Side-chain replacements in a nanobody against a bacterial ABM domain-containing protein

The target, an ABM domain-containing protein, had the sequence: MYLLQGKLLAKEGEREQLAAILLQAAALMEQAEGCRLYAVATQAADPYGVHITELWKDQSAHDASLNVAGVRELIMQAMPLLAEPPQKGQEYTVLGGLGI

The starting nanobody had the sequence: DVQLVESGGGLVQPGGSLRLSCAASGFTFSDYFMGWFRQAPGKEREFIGAIWGDEDEAYYEVSEKGRFTISRDNSKNTLYLQMNSLRPEDTAVYYCAAMLIRHFVNSDLYWGQGTLVTVSS

Here is the predicted structure of the unmutated complex.
């Protein structure tokens, strides 16, 4: 199992639009082979950050999701809303747990 | 070593055109998403557009409205920005970037040093 956590930083006033794009991406992940969890979250105290937590069967399934129809277009819609290009994500080896 | 070197910047009159180049080395060029950004003095860096390594067509920020054309030549490891109908508001340092994007998570990011474009009457 492949666990990935990422964070995108929105420009001033753009966090809600950015989150909406990521929720559309999450909906597309219903069609992605091997996606087990795709959660989009914000923190009340941080008006800029949108956080993504993903659980995949393996890294290959995650990487293939770039080719799901609509995903590249959503990435391009998000790019102008970002204060910085997408940050490097944190990758984890899953040891086990409930719900997986 | 990864290097991105922009060139082609300079002084141009309003309404003029300019072609920027970004020469890349140190990575497999066709694997990387390549983009153009710019930063005017005192402003945040802004996205102009980008092109995936395996696609022929670029994506653009909507406000550019066809004035700019991005292309890449994978055989020459070079990214291009053709800018037409230039305005004083286009005055900025222009940067190329190479990104290995895996969905909304980036695994690599490289920047060029930038090239200055000045549009002034």
């Amino acid at each position: 199992m492949y666990l990935l956590q990422g964070k995108l930083l929105a420009k001033e006033g753009e966090r809600e639009q950015l989150a909406a794009i990521l929720l559309q991406a999450a909906a597309l992940m219903e069609q992605a082979e091997g996606c087990r969890l795709y959660a989009v979250a914000t923190q009340a105290a941080d008006p800029y950050g949108v956080h993504i937590t993903e659980l995949w069967k393996d890294q290959s399934a995650h990487d293939a999701s770039l080719n799901v129809a609509g995903v590249r277009e959503l990435i391009m819609q998000a790019m102008p809303l970002l204060a910085e290009p997408p940050q490097k994500g944190q990758e984890y080896t899953v040891l086990g747990g409930l719900g997986i | 070593d990864v290097q991105l070197v922009e060139s082609g910047g300079g002084l141009v009159q309003p309404g003029g055109s300019l072609r920027l180049s970004c020469a890349a080395s140190g990575f497999t060029f066709s694997d990387y998403f390549m983009g153009w950004f710019r930063q005017a003095p005192g402003k945040e860096r802004e996205f102009i557009g980008a092109i995936w390594g395996d696609e022929d067509e670029a994506y653009y920020e909507v406000s550019e409205k066809g004035r700019f054309t991005i292309s890449r030549d994978n055989s020459k490891n070079t990214l291009y920005l053709q800018m037409n109908s230039l305005r004083p508001e286009d005055t900025a340092v222009y940067y190329c970037a190479a990104m290995l994007i895996r969905h909304f998570v980036n695994s690599d990011l490289y920047w060029g040093q930038g090239t200055l474009v000045t549009v002034s009457s």

The site spanned target helices, strands and a loop. The nanobody's CDR3 placed Phe104 in a hydrophobic pocket formed mainly by helices, with Val105 against a neighbouring strand. CDR1 and CDR2 met the helix carrying target Arg72 and Met76, while framework residues covered target Met79, Pro80 and Pro85.

Numbering is sequential along each chain, and residues belong to the nanobody unless assigned to the target. All structures and effects on binding were computed, not measured. Each round began from the best design so far, and only replacements that improved on it were carried forward.

Round 1. Glu55 to Gln with Tyr59 to Arg, both in CDR2, seemed to hurt predicted binding greatly. Neutral Gln55 lost the salt bridge to target Arg72, while Arg59 still touched target Met76, as the tyrosine had. Making the loop more positive near a target arginine was probably unfavourable, although the two effects were not separated.

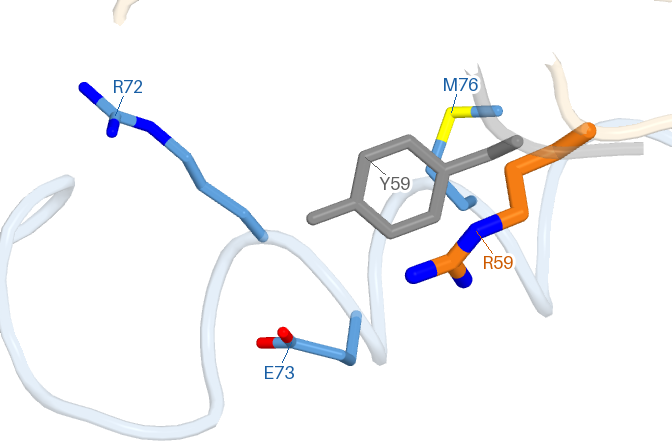
Tyr59 to Arg near target Arg72, Glu73 and Met76, with the old side chain gray, the new one orange and target residues blue. Here and below, any dashes link polar atoms that lie close in one sampled model; some don't hold up in repeat predictions, and the text doesn't count them.

Round 2. With Phe104 to Arg, modelled binding weakened relative to the starting design. The ring had nestled among target Leu8, Ile21, Leu22, Ala25, Leu74, Ile75 and Ala78, whereas arginine only grazed target His62 and Leu66. Its charge was presumably too costly to bury in the nonpolar pocket.

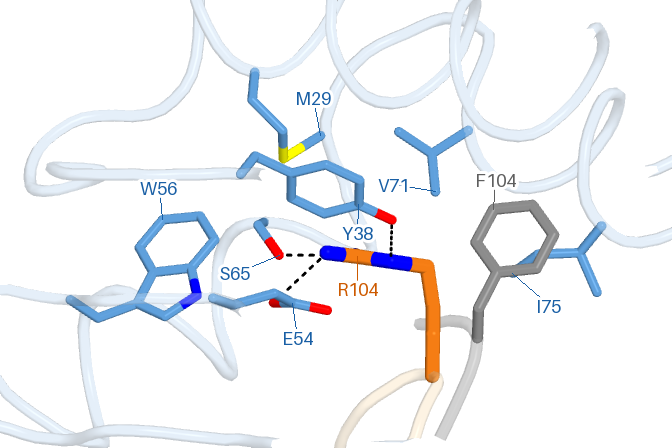
Phe104 to Arg, with target Tyr38, Glu54, Trp56 and Ile75.

Round 3. The variant combining Phe104 to Tyr and Val105 to Leu was predicted to lose affinity. Tyrosine stayed in the pocket but lost target Ile21 and Ala78. Leucine added target Lys7 and Ile52 and a backbone hydrogen bond to target Gly89. A buried hydroxyl may have been costly, but either replacement could have been responsible.

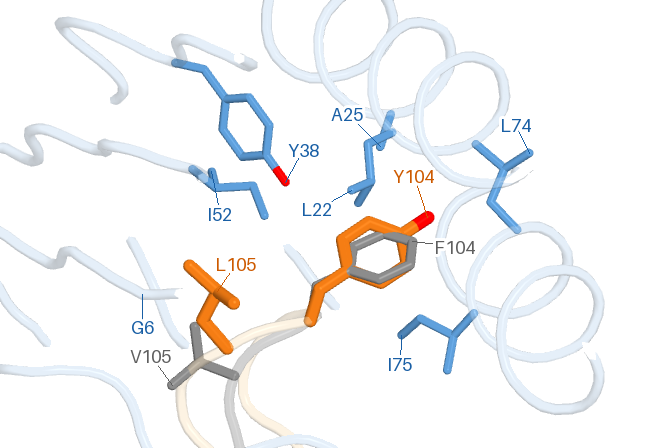
Phe104 to Tyr and Val105 to Leu, with target Gly6, Leu22, Ile52 and Leu74.

Round 4. What Phe33 to Tyr did in CDR1 was reduce predicted binding. The ring kept target Met76 and added Met79, while Arg102 and His103 lost some packing elsewhere. These contacts did not clearly explain the result.

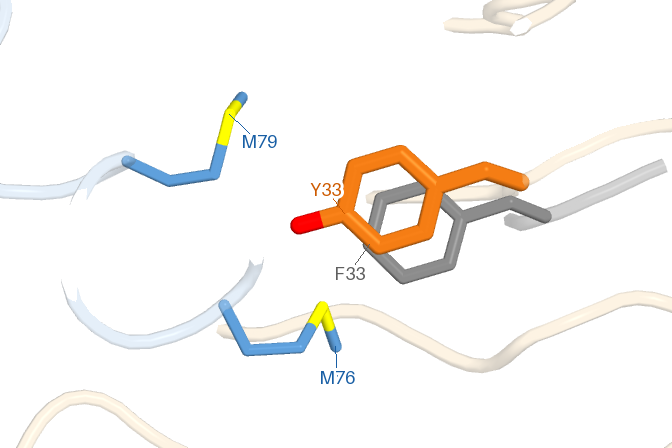
Phe33 to Tyr, with target Met76 and Met79.

Round 5. His103 to Ser in CDR3 appeared to help modelled binding and was carried forward. Histidine had touched target Met29, Ser65 and Val71 and hydrogen-bonded to target Tyr38; serine bonded to target His62 instead. Val105 also reached target Ile52, and Leu109 reached target Gln87, suggesting that a small polar residue let the loop settle more closely.

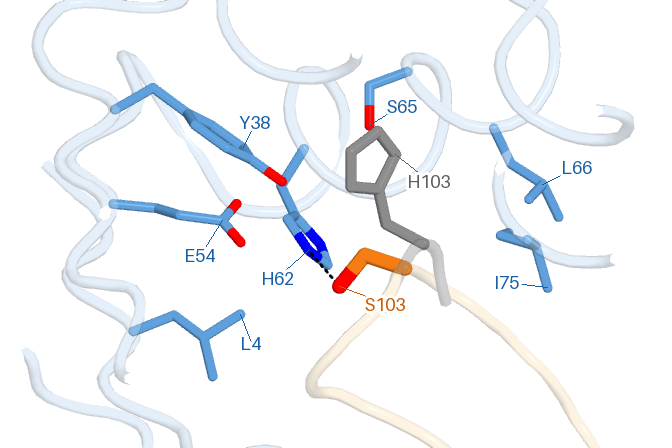
His103 to Ser, with target Tyr38, His62 and Ser65.

Round 6. With Ser107 to Phe and Leu109 to Val, computed binding weakened sharply relative to the best design so far. Position 107 exchanged backbone hydrogen bonds to target Gln87 and Lys88 for contact with target Pro86. The shorter Val109 lost target Pro85 and Gln87, and Phe37 also left that proline, which probably loosened the hold on the target loop.

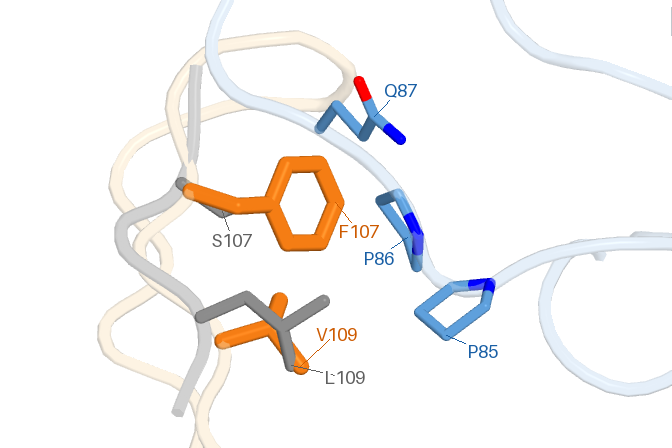
Ser107 to Phe and Leu109 to Val, with target Pro85, Pro86 and Gln87.

Round 7. The variant carrying Trp52 to Tyr, Val105 to Leu and Leu109 to Ile was expected to lose affinity. Tryptophan had covered target Leu66, Arg72, Ile75 and Met76; tyrosine kept only the arginine, which lost its salt bridge to Asp54. Leu105 touched more of the target strand and Ile109 shifted to target Pro86, leaving the individual contributions unresolved.

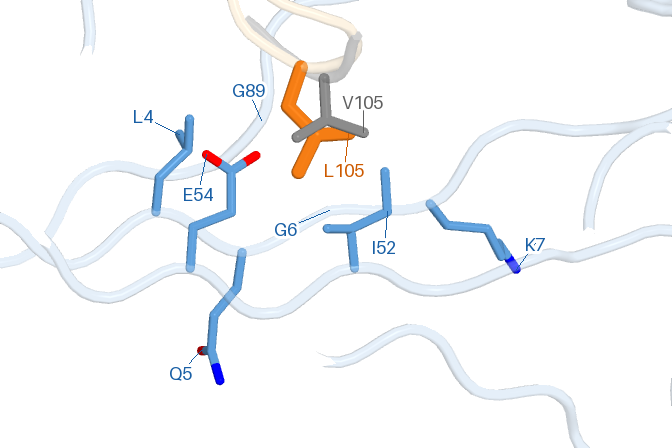
Val105 to Leu, with target Leu4, Gln5, Lys7 and Ile52.

Round 8. The joint effect of Phe33 to Tyr and Phe104 to Leu was to reduce predicted binding greatly. Leucine lost target Ile21, Leu22, Ala25 and Leu74 while gaining Ala78, and Tyr33 touched only target Met76. Since Tyr33 had already been unfavourable alone, the emptier pocket could not simply be blamed.

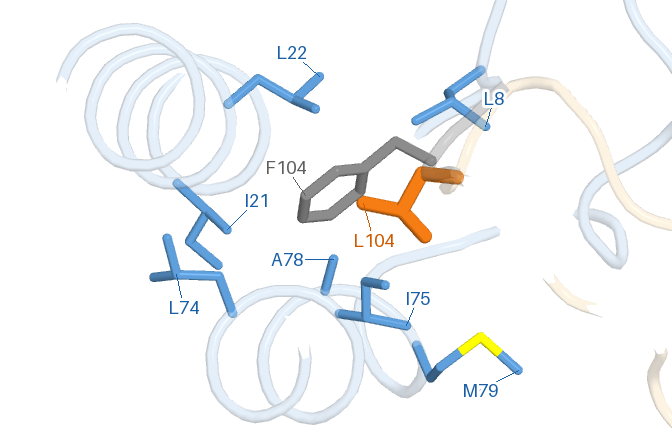
Phe104 to Leu, with target Leu8, Ile21, Ile75 and Ala78.

Round 9. Ser103 to Gln, Val105 to Gln and Ser107 to Tyr together seemed to hurt modelled binding severely. Gln103 hydrogen-bonded to target Ser65 rather than His62, and Tyr107 lost the backbone bonds to target Gln87 and Lys88. Gln105 left target Leu8 but bonded to target Glu54 and the backbone of target Gly6 and Ile52. These bonds may not have repaid the cost of stripping water from an amide.

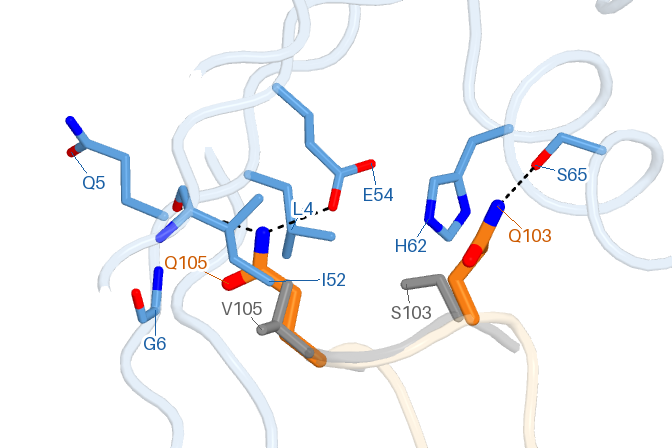
Val105 to Gln and Ser103 to Gln, with target Gly6, Glu54, His62 and Ser65.

Round 10. After Asp108 to Glu, predicted binding was weaker than in the best design so far. Aspartate had only brushed target Lys88, and the longer glutamate found no stable partner. So small a change in contact offered little explanation.

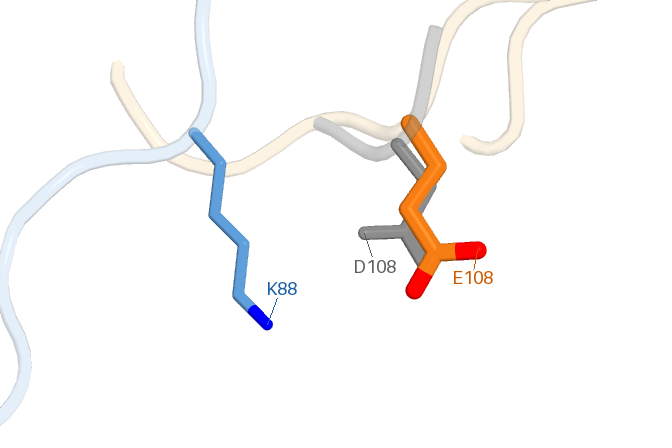
Asp108 to Glu, with target Lys88.

Round 11. The Leu109 to Phe variant was predicted to lose much affinity. The ring kept target Pro85 and traded Gln87 for Met79 and Pro86. Meanwhile Phe37 lost target Pro85, Met99 lost target Met79, and Ser107 lost its backbone bond to target Lys88. The bulkier side chain apparently displaced its neighbours.

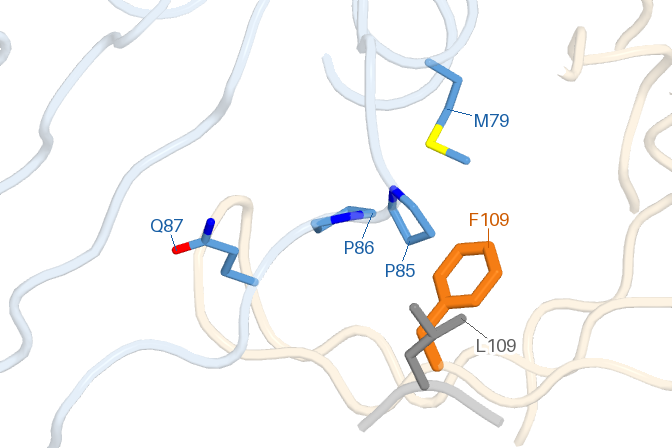
Leu109 to Phe, with target Met79, Pro85 and Pro86.

Round 12. What Tyr59 to Ala and Ser103 to Gly did was lower computed binding. Alanine still reached target Met76, but glycine lost the hydrogen bond to target His62. The missing hydroxyl, a more flexible loop or the lost aromatic surface could each have contributed.

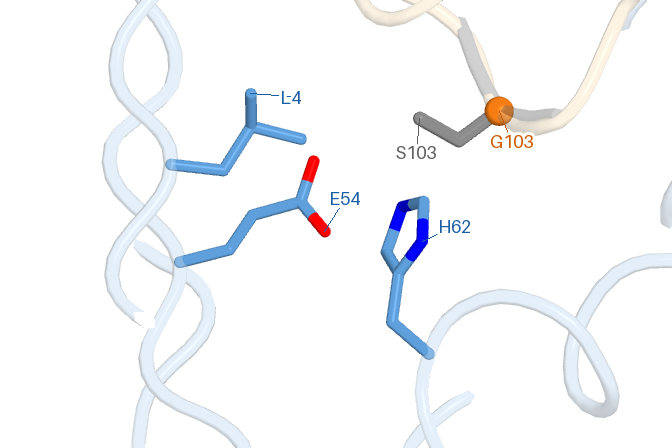
Ser103 to Gly, with target Leu4, Glu54 and His62.

Round 13. Ser103 to Thr with Phe104 to Trp appeared to hurt predicted binding substantially. Threonine kept the hydrogen bond to target His62 but not the packing. Tryptophan reached target Tyr38, Ile52 and Ala78 at the expense of Ile21, and Val105 lost target Leu8. The enlarged pair may have crowded the site.

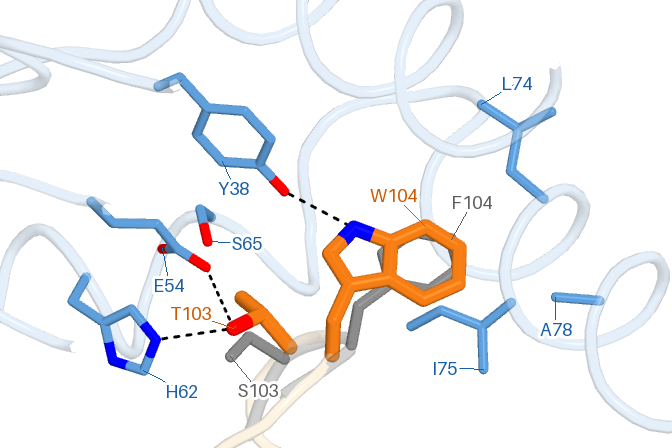
Phe104 to Trp and Ser103 to Thr, with target Tyr38, His62 and Ile75.

Round 14. With Asp54 to Ser and Leu109 to Ile, modelled binding fell below that of the best design so far. Target Arg72 lost its salt bridges to both Asp54 and Glu55, receiving a hydrogen bond from serine instead. Ile109 traded target Gln87 for Pro86. Lost charge pairing was a plausible cause, though it was not isolated.

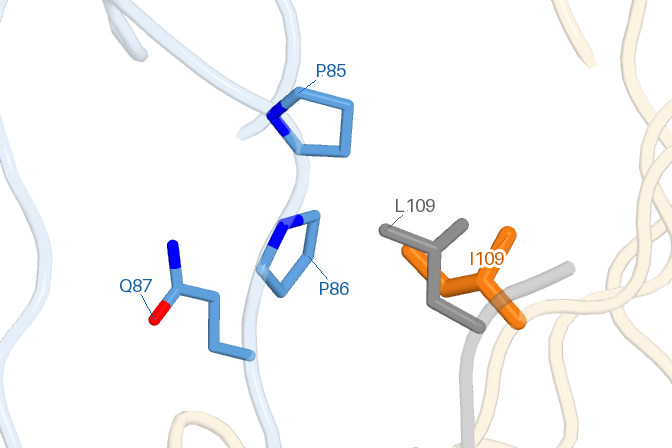
Leu109 to Ile, with target Pro85, Pro86 and Gln87.

Round 15. The Ala50 to Gln variant was computed to suffer a large loss of affinity. This CDR2 alanine had scarcely reached target Met76, whereas glutamine bonded to its backbone and also touched target Met79. However, Phe47 lost both methionines and Glu61 lost target Pro80, suggesting too little room for a long side chain.

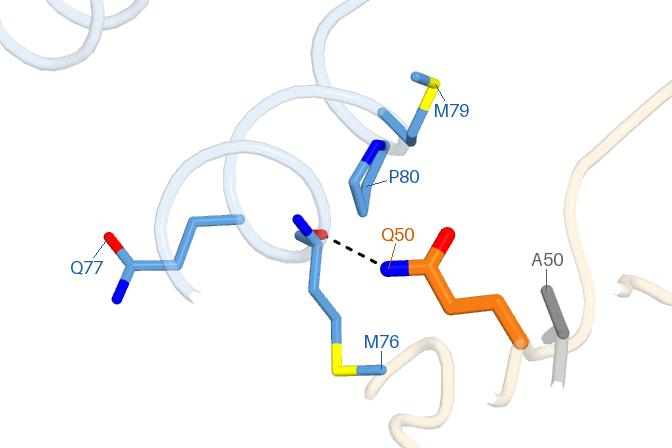
Ala50 to Gln, with target Met76, Met79 and Pro80.

Round 16. The effect of Ser107 to Tyr with Leu109 to Tyr was to cut predicted binding sharply. Both rings lay against target Pro86, but the backbone bonds to target Gln87 and Lys88 disappeared, and Asn106 lost target Leu4. As in rounds 6, 9 and 11, aromatic bulk seemed poorly accommodated here.

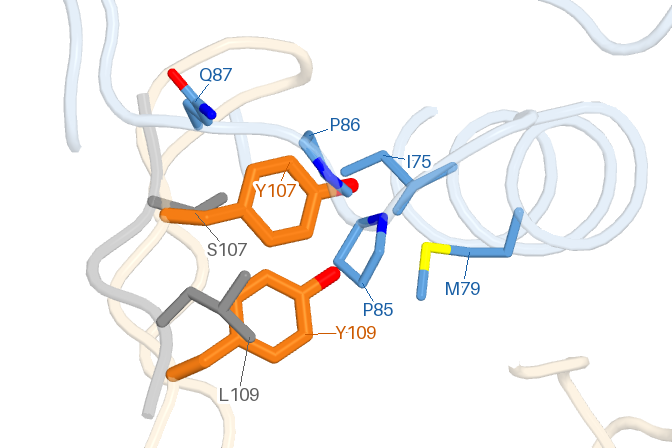
Ser107 to Tyr and Leu109 to Tyr, with target Met79, Pro85, Pro86 and Gln87.

Round 17. Phe104 to Leu alone seemed not to matter for predicted binding, and phenylalanine was retained. Leucine kept only target Leu8, Leu22 and Ile75, while Asn106 gained a hydrogen bond to the backbone of target Gly89. A smaller hydrophobic residue apparently sufficed, so the loss in round 8 probably arose from Tyr33 or the combination.

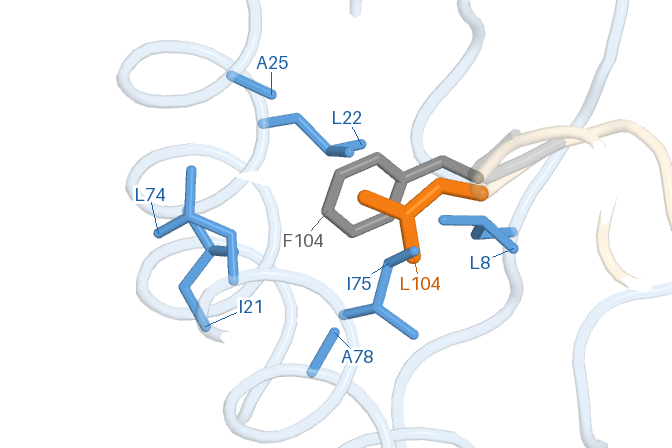
Phe104 to Leu, with target Leu8, Leu22, Ala25 and Ile75.

Round 18. With Trp52 to Glu and Ser107 to Met, computed binding improved relative to the best design so far, and both were carried forward. Glu52 gave up broad packing for a salt bridge to target Arg72, taking over from Asp54 and Glu55. Met107 exchanged serine's backbone bonds for contact with target Pro86, so those bonds were evidently dispensable. Flexible methionine may have fitted where rigid rings had not, but neither replacement was tested alone.

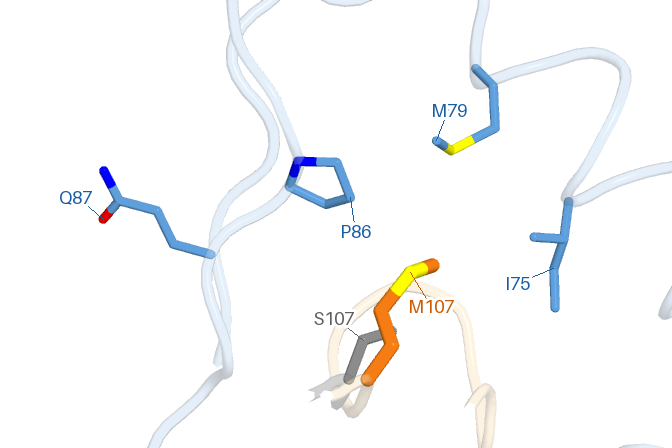
Ser107 to Met, with target Met79, Pro86 and Gln87.

Round 19. The variant combining Phe33 to Asp, Glu52 to Trp and Val105 to Ile was predicted to gain affinity, and all three were kept. Asp33 gave up the ring's contacts with target Arg72 and Met76. The restored Trp52 again covered target Leu66, Arg72, Ile75 and Met76, and Asp54 recovered its salt bridge. Ile105 kept valine's contacts and added target Gln5, consistent with the preference of β-branched residues for extended backbones. The credit could not be divided among them.

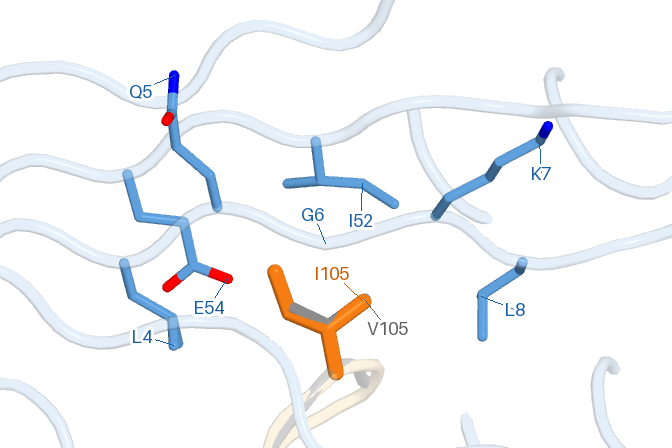
Val105 to Ile, with target Leu4, Gln5, Leu8 and Ile52.

The design from round 19 was the best overall and was predicted to bind far better than the start. It carried Phe33 to Asp, His103 to Ser, Val105 to Ile and Ser107 to Met, and its interface was modelled with confidence.

Its sequence was: DVQLVESGGGLVQPGGSLRLSCAASGFTFSDYDMGWFRQAPGKEREFIGAIWGDEDEAYYEVSEKGRFTISRDNSKNTLYLQMNSLRPEDTAVYYCAAMLIRSFINMDLYWGQGTLVTVSS

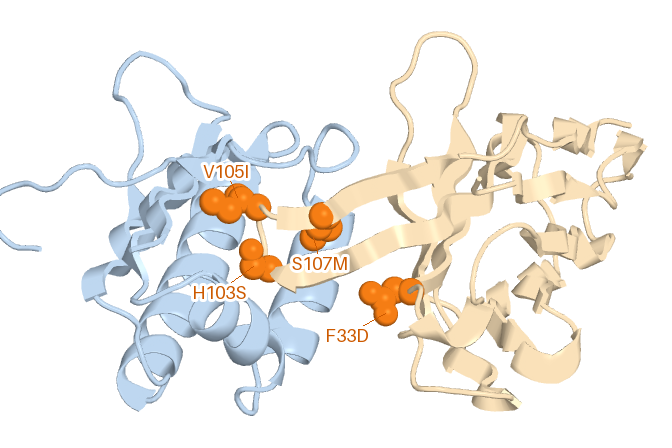
The final complex, with the target pale blue, the nanobody pale orange and side chains that differ from the start as orange spheres.

Overall, the predictions favoured a CDR3 matched closely in size to the site. Position 104 needed a nonpolar side chain for the pocket, with phenylalanine and leucine about equal. Serine at 103, bonded to target His62, was the only improvement shown in isolation. The better designs had valine or isoleucine at 105 against the target strands, and the best had methionine at 107 and leucine at 109 beside target Pro86, with aspartate at 108 paired to target Lys88. In CDR2, they favoured a small residue at 50 and an acidic partner for target Arg72, with Trp52 covering the helix in the best design.

The predictions disfavoured arginine at 104, tyrosine at 33, glutamine at 50 and glutamate at 108. Combinations that removed CDR2 acids or put tyrosine or tryptophan at 104 also fared worse, as did every variant with an aromatic ring at 107 or 109. Extra contacts were a poor guide to predicted binding when a larger side chain gained them at its neighbours' expense.